**Variant by variant: a nanobody against a spore germination protein**

Target, a spore germination protein from Paenibacillus terrae (possibly one domain of it): MSTSIEVNEASLRKEFDHCSDIVFRSFRLRDQTLLLLVYFDGMTRLQSVEDNILTPLLFSGLPQGIDRIQSLGEMFGREWLPLTDVKKDKSLKDLVHHILQGSLGILVEGEASALSVQ
Starting binder, a nanobody of 123 residues: QVQLVETGGGLVQAGGSLRLSCVASGGTISDYAVGWFRQAPGKERDFVAGISSSGRSTYYQDSVKGRFTISRDNAKNTVYLQMNSLKPEDTAVYYCKAINLRGDRSGFAEEVWGRGTLVTVSS

In silico complex, binder last:
């Protein structure tokens, strides 16, 4: 998959063209890093993800480094141990598959992989 | 779009306490994660404390842990920062920021800043 959120979002919107309840929501972290969230409204455990993943990201930021997706997955894997559903997606196909199963997709600008959290 | 107004700032002696309020209007604060930030003269705006939209998760800068408490009352559309054991280095303009991380609409997440309230801690 691309390192560009814009490119990946365009491909994902095409994949989900017939889905009226798919949500594409973006925001910036404290260091201005752009993130894209992709999820089905109502099917994703978004409150739990906000409490345990998104809020820490907003206020603590991402670790610096080469593979910020891997670092993010490791950081939140400990926070999500009872759920055990944090996966790294290296392809859009795998990301689409996980989103269709109710996972939250997380993309980071500059990274060629994504996270799926269920 | 929600609008935020901070209140409760003022002059207080070291060791004293203040409670800041971030009051929302034109929208419902319950949809937003909220953070308090502060900016001392000549410095960058710095994170102080944050709370998830549900109120179940809270985060604090190390220098304020044990002294400051963030809380929310969604029925009053308000987020609070209780500041105890104040020190002169806490002197700053305090801002609240709200961001909507969830929702059924695509697009850039809505984020809003308040106008700020001045806190001065005298030695």
């Amino acid at each position: 998959m691309s390192t560009s959120i814009e490119v990946n979002e365009a491909s994902l919107r095409k994949e989900f063209d017939h889905c009226s309840d798919i949500v594409f929501r973006s925001f910036r972290l404290r260091d201005q890093t752009l993130l894209l969230l992709v999820y089905f409204d109502g099917m994703t455990r978004l409150q739990s993800v906000e409490d345990n993943i998104l809020t820490p990201l907003l206020f603590s930021g991402l670790p610096q480094g080469i593979d910020r997706i891997q670092s993010l997955g490791e950081m939140f894997g400990r926070e999500w141990l009872p759920l055990t559903d944090v996966k790294k997606d290296k392809s859009l196909k795998d990301l689409v598959h996980h989103i269709l199963q109710g996972s939250l997709g997380i993309l980071v600008e500059g990274e060629a992989s994504a996270l799926s959290v269920q | 779009q929600v609008q935020l107004v901070e209140t409760g700032g003022g002059l207080v002696q070291a060791g004293g306490s203040l409670r800041l309020s971030c009051v929302a209007s034109g929208g419902t604060i319950s949809d937003y994660a909220v953070g308090w930030f502060r900016q001392a003269p000549g410095k960058e705006r710095d994170f102080v404390a944050g709370i998830s939209s549900s109120g179940r998760s809270t985060y604090y800068q190390d220098s304020v842990k044990g002294r400051f408490t963030i809380s929310r009352d969604n029925a009053k559309n308000t987020v609070y920062l209780q500041m105890n054991s104040l020190k002169p280095e806490d002197t700053a303009v305090y801002y609240c920021k709200a961001i909507n991380l969830r929702g059924d609409r695509s697009g850039f997440a809505e984020e809003v800043w308040g106008r700020g309230t001045l806190v001065t801690v005298s030695s």

Residues are numbered sequentially along each chain. All structures and binding effects described here are computed; they are plausible, but nobody has measured them.

The modelled site on the target has three parts. One is an acidic helical stretch around E50 and D51. Beside it lies a greasy surface that includes F27, L54, L58 and F59. The third is a strand, F24 to S26, whose backbone is open to pairing. In the starting binder, CDR2 serines 52, 53, 54 and 57 hydrogen-bond around E50 and D51, while framework F37 and F47 rest on the target's F59. CDR3 does the rest: R102 forms a salt bridge with E50, G107 and A109 pair with the strand, and F108 covers S26, F27, R28 and L34.

1. Would the S53M variant be predicted to bind the target better or worse than the best design so far, which is still the starting binder? Worse than the reference. S53, in CDR2, hydrogen-bonds to E50 through both its backbone and its side chain. M53 keeps neither bond and only skims E50 and D51. A likely reason is that methionine's nonpolar side chain cannot replace a hydrogen bond to an acidic residue. S53 stays.

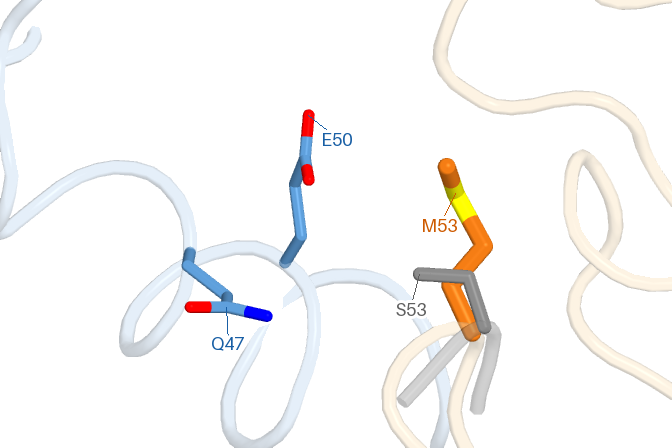
Close-up of S53M, with the old side chain in gray, the new one in orange and target residues Q47 and E50 in blue. Only one of the repeated predictions is pictured each time, with dashes for its possible hydrogen bonds; the discussion ignores those that don't recur across predictions.

2. After the G103Q substitution in CDR3, does predicted binding to the target go down? Yes, it goes down. G103 offers a backbone hydrogen bond to the target's Y39. Q103 loses it and makes only slight contact with R25. Nearby, S106 also gives up its hydrogen bond to the backbone of F24, though L101 gains a backbone bond to R25. The longer polar side chain seems to find no partner that repays these losses. G103 is kept.

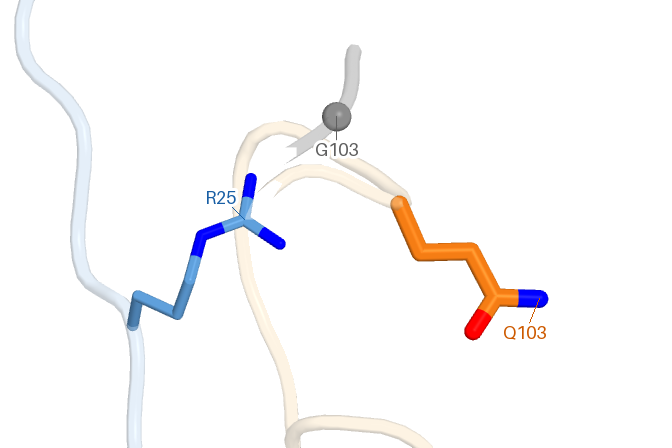
Close-up of G103Q, with the old binder laid onto the new pose and target residue R25 drawn.

3. At the same position, does G103N make the binder stick better to the target, as far as prediction can tell? No, it makes binding much worse. N103 also loses the backbone bond to Y39 and lies only lightly against R25. I99 gains contact with the target's F59, but that does not rescue the variant. The contacts do not explain why asparagine fares so badly, so the glycine remains.

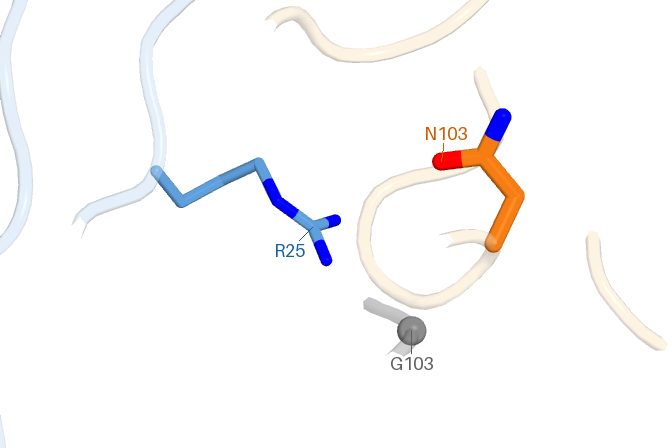
Close-up of G103N, with the old binder laid onto the new pose and target residue R25 drawn.

4. Would you expect N100D to loosen this binder's hold on the target? Yes, the hold is predicted to loosen. N100, in CDR3, has only a light touch on R25. D100 gains a salt bridge and a backbone hydrogen bond there, which looks like an improvement. Yet R102 loses its salt bridge with E50, its hydrogen bond to Q47 and its packing on L46. The new charge pair probably does not pay for the one that is lost. N100 stays.

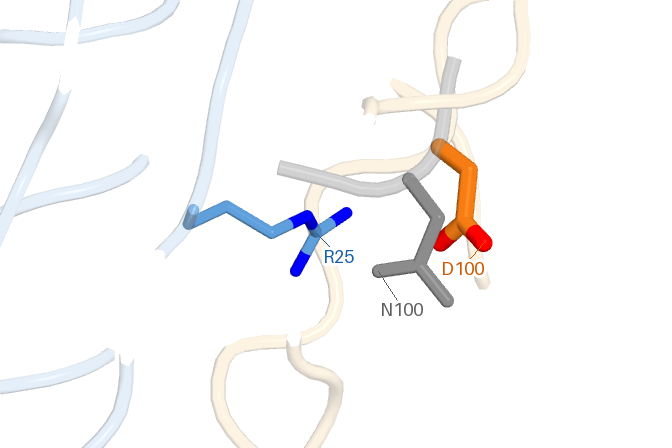
Close-up of N100D, with target residue R25 drawn.

5. Is the E110R variant predicted to bind the target more strongly? No, it appears to bind far more weakly. E110, at the end of CDR3, lies lightly against R25. R110 has no steady contact with the target, and the backbone bonds from G103 to Y39 and from R105 to R25 disappear. Swapping a negative side chain for a positive one near an arginine plausibly invites repulsion. E110 is retained.

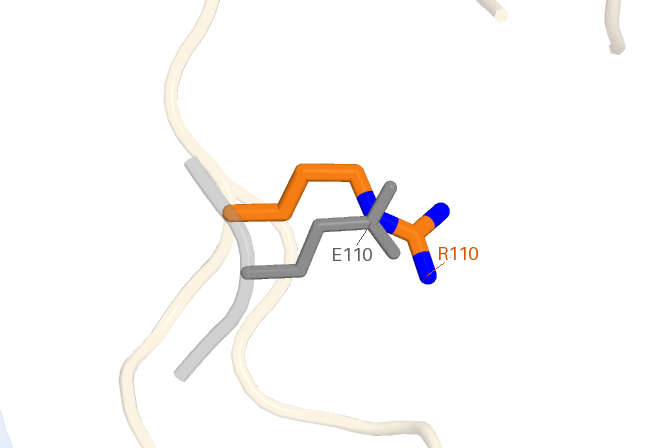
Close-up of E110R, with no target residue close enough to be drawn.

6. What is F108Y likely to do to binding? Likely diminish it, according to the prediction. F108, in CDR3, packs against S26, F27, R28 and L34. Y108 keeps only F27 and R28, and G103 loses its backbone bond to Y39. Tyrosine is still aromatic, but its added hydroxyl may sit poorly in a largely nonpolar spot. F108 remains.

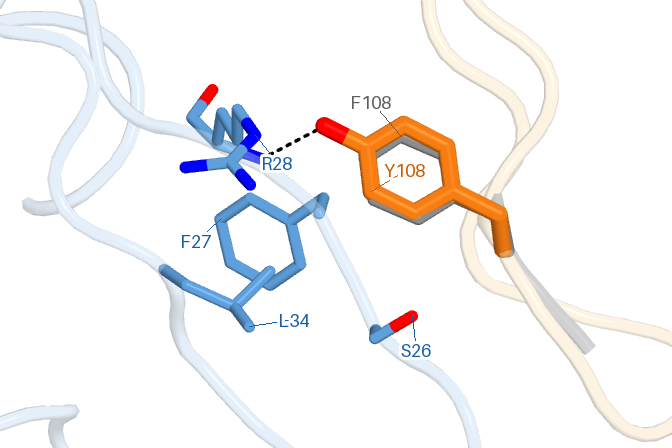
Close-up of F108Y, with target residues S26, F27, R28 and L34 drawn.

7. Would the D104I variant be expected to bind the target better or worse than the best design so far? Worse than the reference. D104, in CDR3, packs beside the target's D41, where two negative charges sit close together. I104 removes that clash of charge but leaves D41 behind, with only a weak contact to R25. In CDR2, S53 and S57 lose hydrogen bonds to E50 and D51. Relieving the repulsion is apparently not enough to offset those losses. D104 stays.

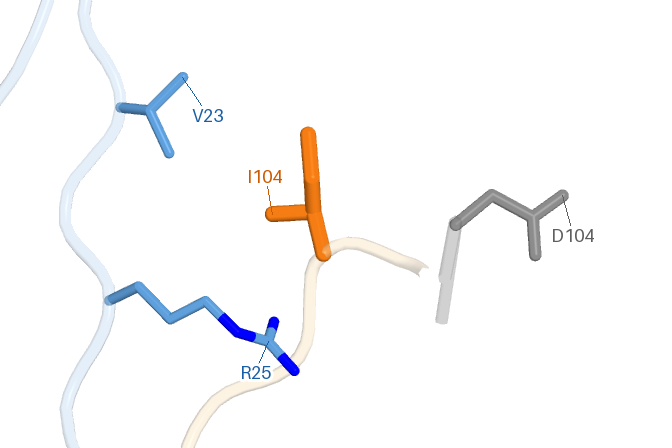
Close-up of D104I, with the old binder laid onto the new pose and target residues V23 and R25 drawn.

8. After the G50I substitution in CDR2, does predicted binding go down? Yes, it goes down. G50 lies lightly against the target's F59. I50 packs on that residue properly, and A109 gains contact with F27, while G103 loses its backbone bond to Y39. On paper the greasy contact has grown, so the contacts alone do not settle why the variant loses. G50 is kept.

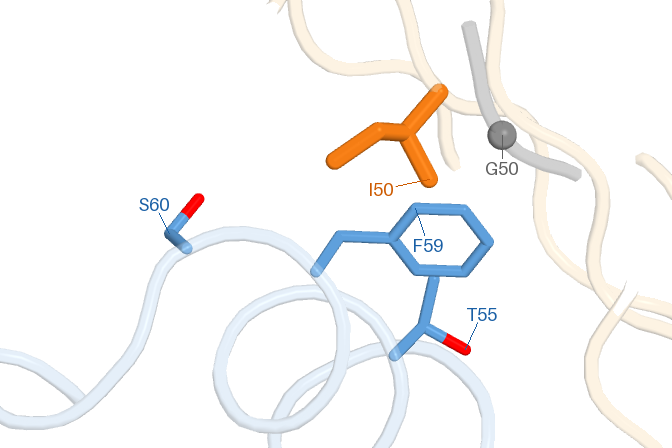
Close-up of G50I, with target residues T55, F59 and S60 drawn.

9. Does a bigger side chain at the same place, G50F, make the binder stick better in the model? No, it makes binding worse. F50 reaches T55, P56, F59 and W80 on the target, but the whole pose shifts. F47 comes off the target's F59, and S53 and S57 lose hydrogen bonds to E50 and D51. The bulk of phenylalanine probably displaces neighbors that were already well placed. G50 remains.

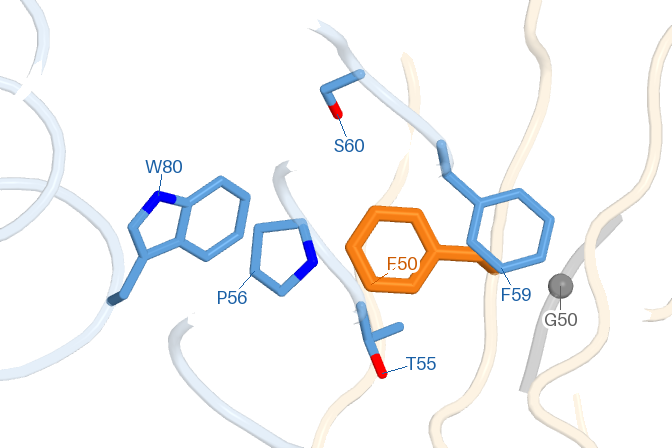
Close-up of G50F, with target residues T55, P56, F59, S60 and W80 drawn.

10. Would you expect G107V to loosen this binder's hold on the target? Yes, and the predicted loss is large. G107, in CDR3, pairs backbone to backbone with F24 and S26. With V107 the model no longer settles on a trustworthy placement, so its contacts cannot be read. Valine's extra bulk may not fit so close to the strand. G107 stays.

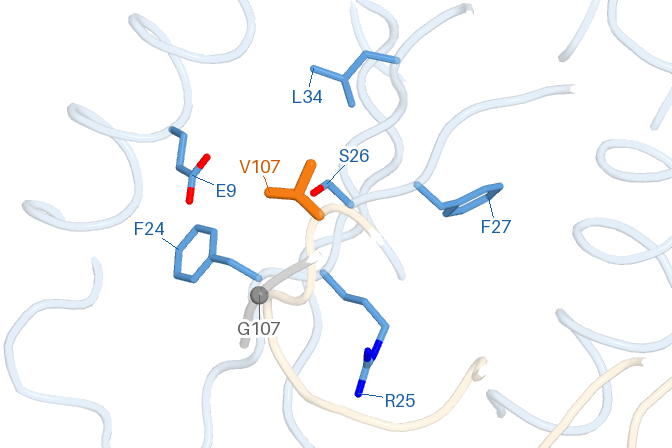
Close-up of G107V, with the variant laid onto the earlier design's pose and target residues E9, F24, R25, S26, F27 and L34 drawn.

11. Is the S106Y variant predicted to bind the target more strongly? No, it appears to bind more weakly. S106, in CDR3, packs on F24 and hydrogen-bonds to its backbone. Y106 loses both and has only a faint contact with S26. S52, S53 and S57 also lose hydrogen bonds to E50 or D51, although F108 gains backbone pairing with S26. The large ring probably cannot occupy the small serine's place. S106 is retained.

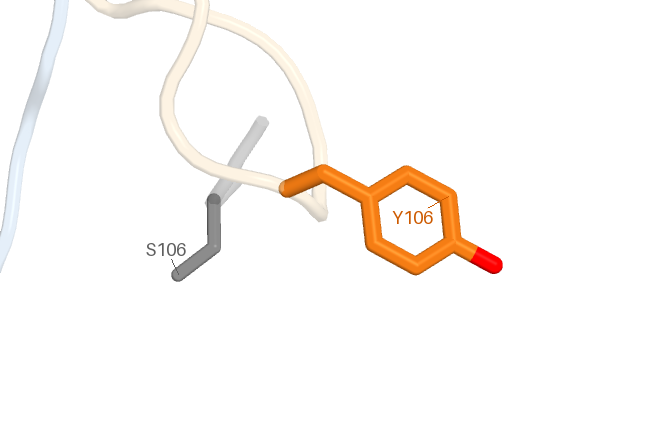
Close-up of S106Y, with the old binder laid onto the new pose and no target residue close enough to be drawn.

12. What is Y59V likely to do to binding? Likely enhance it, in the model's view. Y59, in CDR2, hydrogen-bonds to the backbone of D51 and packs on T55 and P56. V59 gives up that bond and rests on T55 and the target's F59. Around it, S52 gains contact with E50, S57 with T55 and F47 with R30. A compact nonpolar side chain seems to suit this surface, even at the price of a hydrogen bond. Y59V is carried forward.

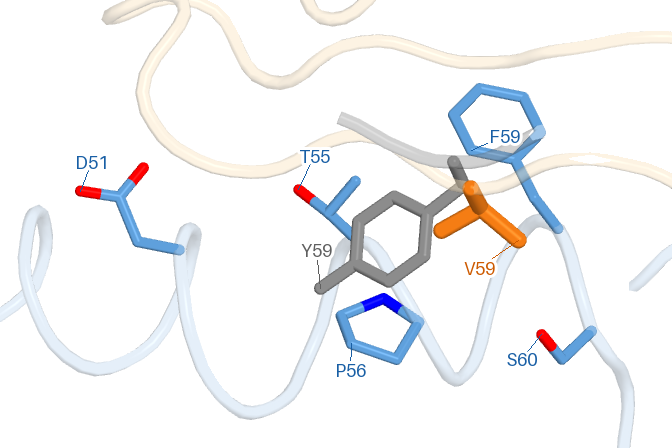
Close-up of Y59V, with target residues D51, T55, P56, F59 and S60 drawn.

13. With V59 now in place, would the S52N variant be predicted to bind better or worse than the best design so far? Much worse than the reference. S52, in CDR2, packs on E50, D51 and T55 and hydrogen-bonds to D51. N52 keeps the bond and the T55 contact, but S53 loses its backbone bond to E50 and S54 its bond to D51. Asparagine is also polar, so its larger size is the likelier problem. S52 stays.

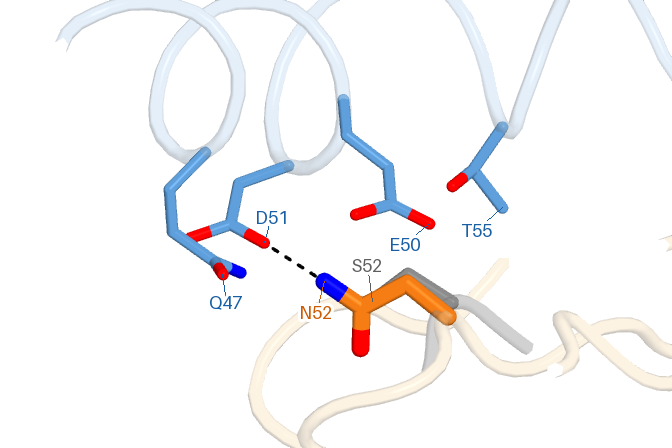
Close-up of S52N, with target residues Q47, E50, D51 and T55 drawn.

14. Returning to position 103, does predicted binding go down after the G103W substitution? No, it goes up instead. W103 keeps the backbone hydrogen bond to Y39, and its side chain packs on F27, L37, Y39, L46 and L54. I99 and A33 also gain contact with the target's F59. A broad aromatic side chain suits this mostly nonpolar surface, which the polar Q103 and N103 did not reach, though those two were tried before Y59V. G103W joins Y59V in the best design so far.

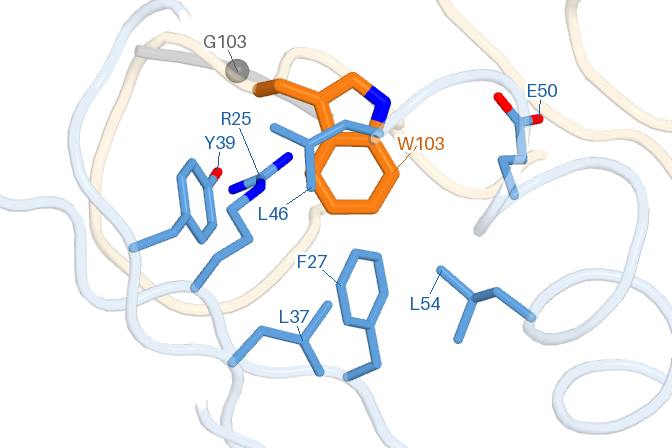
Close-up of G103W, with target residues R25, F27, L37, Y39, L46, E50 and L54 drawn.

15. At position 108, does F108L make the binder stick better to the target? Yes, it is predicted to improve binding. L108 packs on S26 and F27 and gains a backbone hydrogen bond to S26, while the contacts with R28 and L34 go. Leucine is smaller than phenylalanine and fully nonpolar, unlike the tyrosine tried earlier, which may be why it suits this spot. F108L is carried forward.

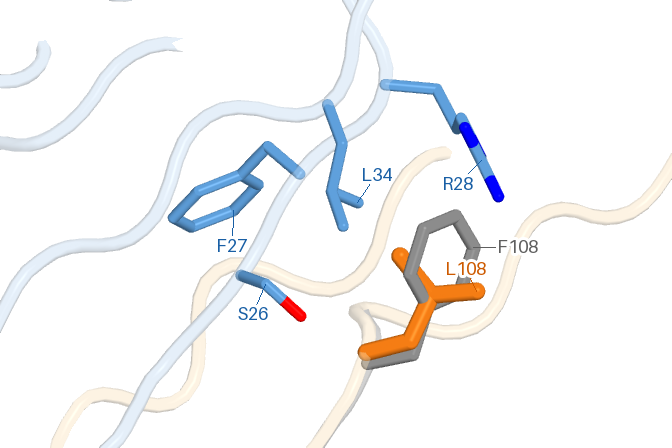
Close-up of F108L, with target residues S26, F27, R28 and L34 drawn.

16. Would you expect R56K to loosen this binder's hold on the target? No, the predicted hold is essentially unchanged. R56, in CDR2, forms a salt bridge with D51 in the best design so far. K56 only grazes D51, while W103 picks up contact with R25. Lysine keeps the positive charge, which may be why so little changes. The substitution is not carried forward, and R56 remains.

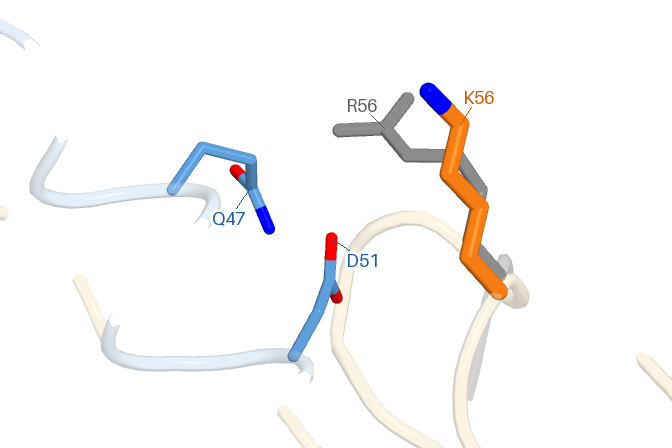
Close-up of R56K, with target residues Q47 and D51 drawn.

The overall best is therefore the binder carrying Y59V, G103W and F108L, predicted to bind far better than the starting one.

Final binder: QVQLVETGGGLVQAGGSLRLSCVASGGTISDYAVGWFRQAPGKERDFVAGISSSGRSTVYQDSVKGRFTISRDNAKNTVYLQMNSLKPEDTAVYYCKAINLRWDRSGLAEEVWGRGTLVTVSS

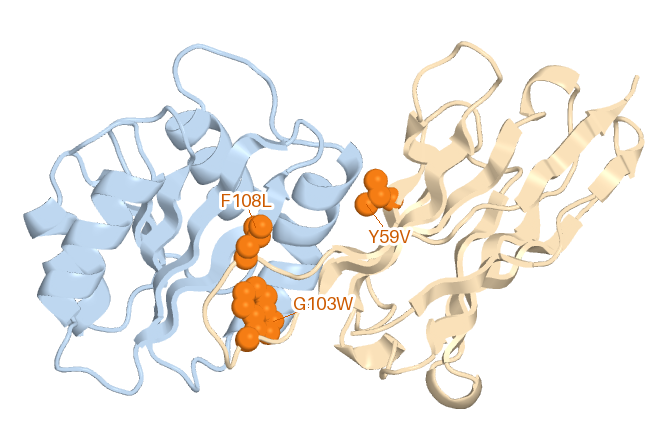
The whole final complex, with the target in pale blue, the binder in pale orange and the side chains that differ from the start as orange spheres.

What does this target want from a binder? The predictions favor small, hydrogen-bonding serines at 52 and 53, facing E50 and D51; methionine at 53 and even asparagine at 52 cost binding. Position 56 seems to accept either basic residue. At 59, compact and nonpolar valine is preferred to tyrosine, while at 50 glycine outdoes both isoleucine and phenylalanine, so added greasy contact is no guarantee of a gain.

In CDR3, position 103 favors a broad aromatic side chain over the nonpolar patch and disfavors glutamine or asparagine. Position 108 favors leucine over phenylalanine, and phenylalanine over tyrosine. Next to the strand, 106 and 107 are best left as serine and glycine, on the evidence of one bulky replacement each. Near R25, avoid a positive charge at 110, but do not assume that a negative one at 100 will help: N100D gained a salt bridge and still lost ground. D104 is also best kept, despite its uneasy neighbor D41. The broader lesson is to judge a substitution by what its neighbors lose as well as by what it gains.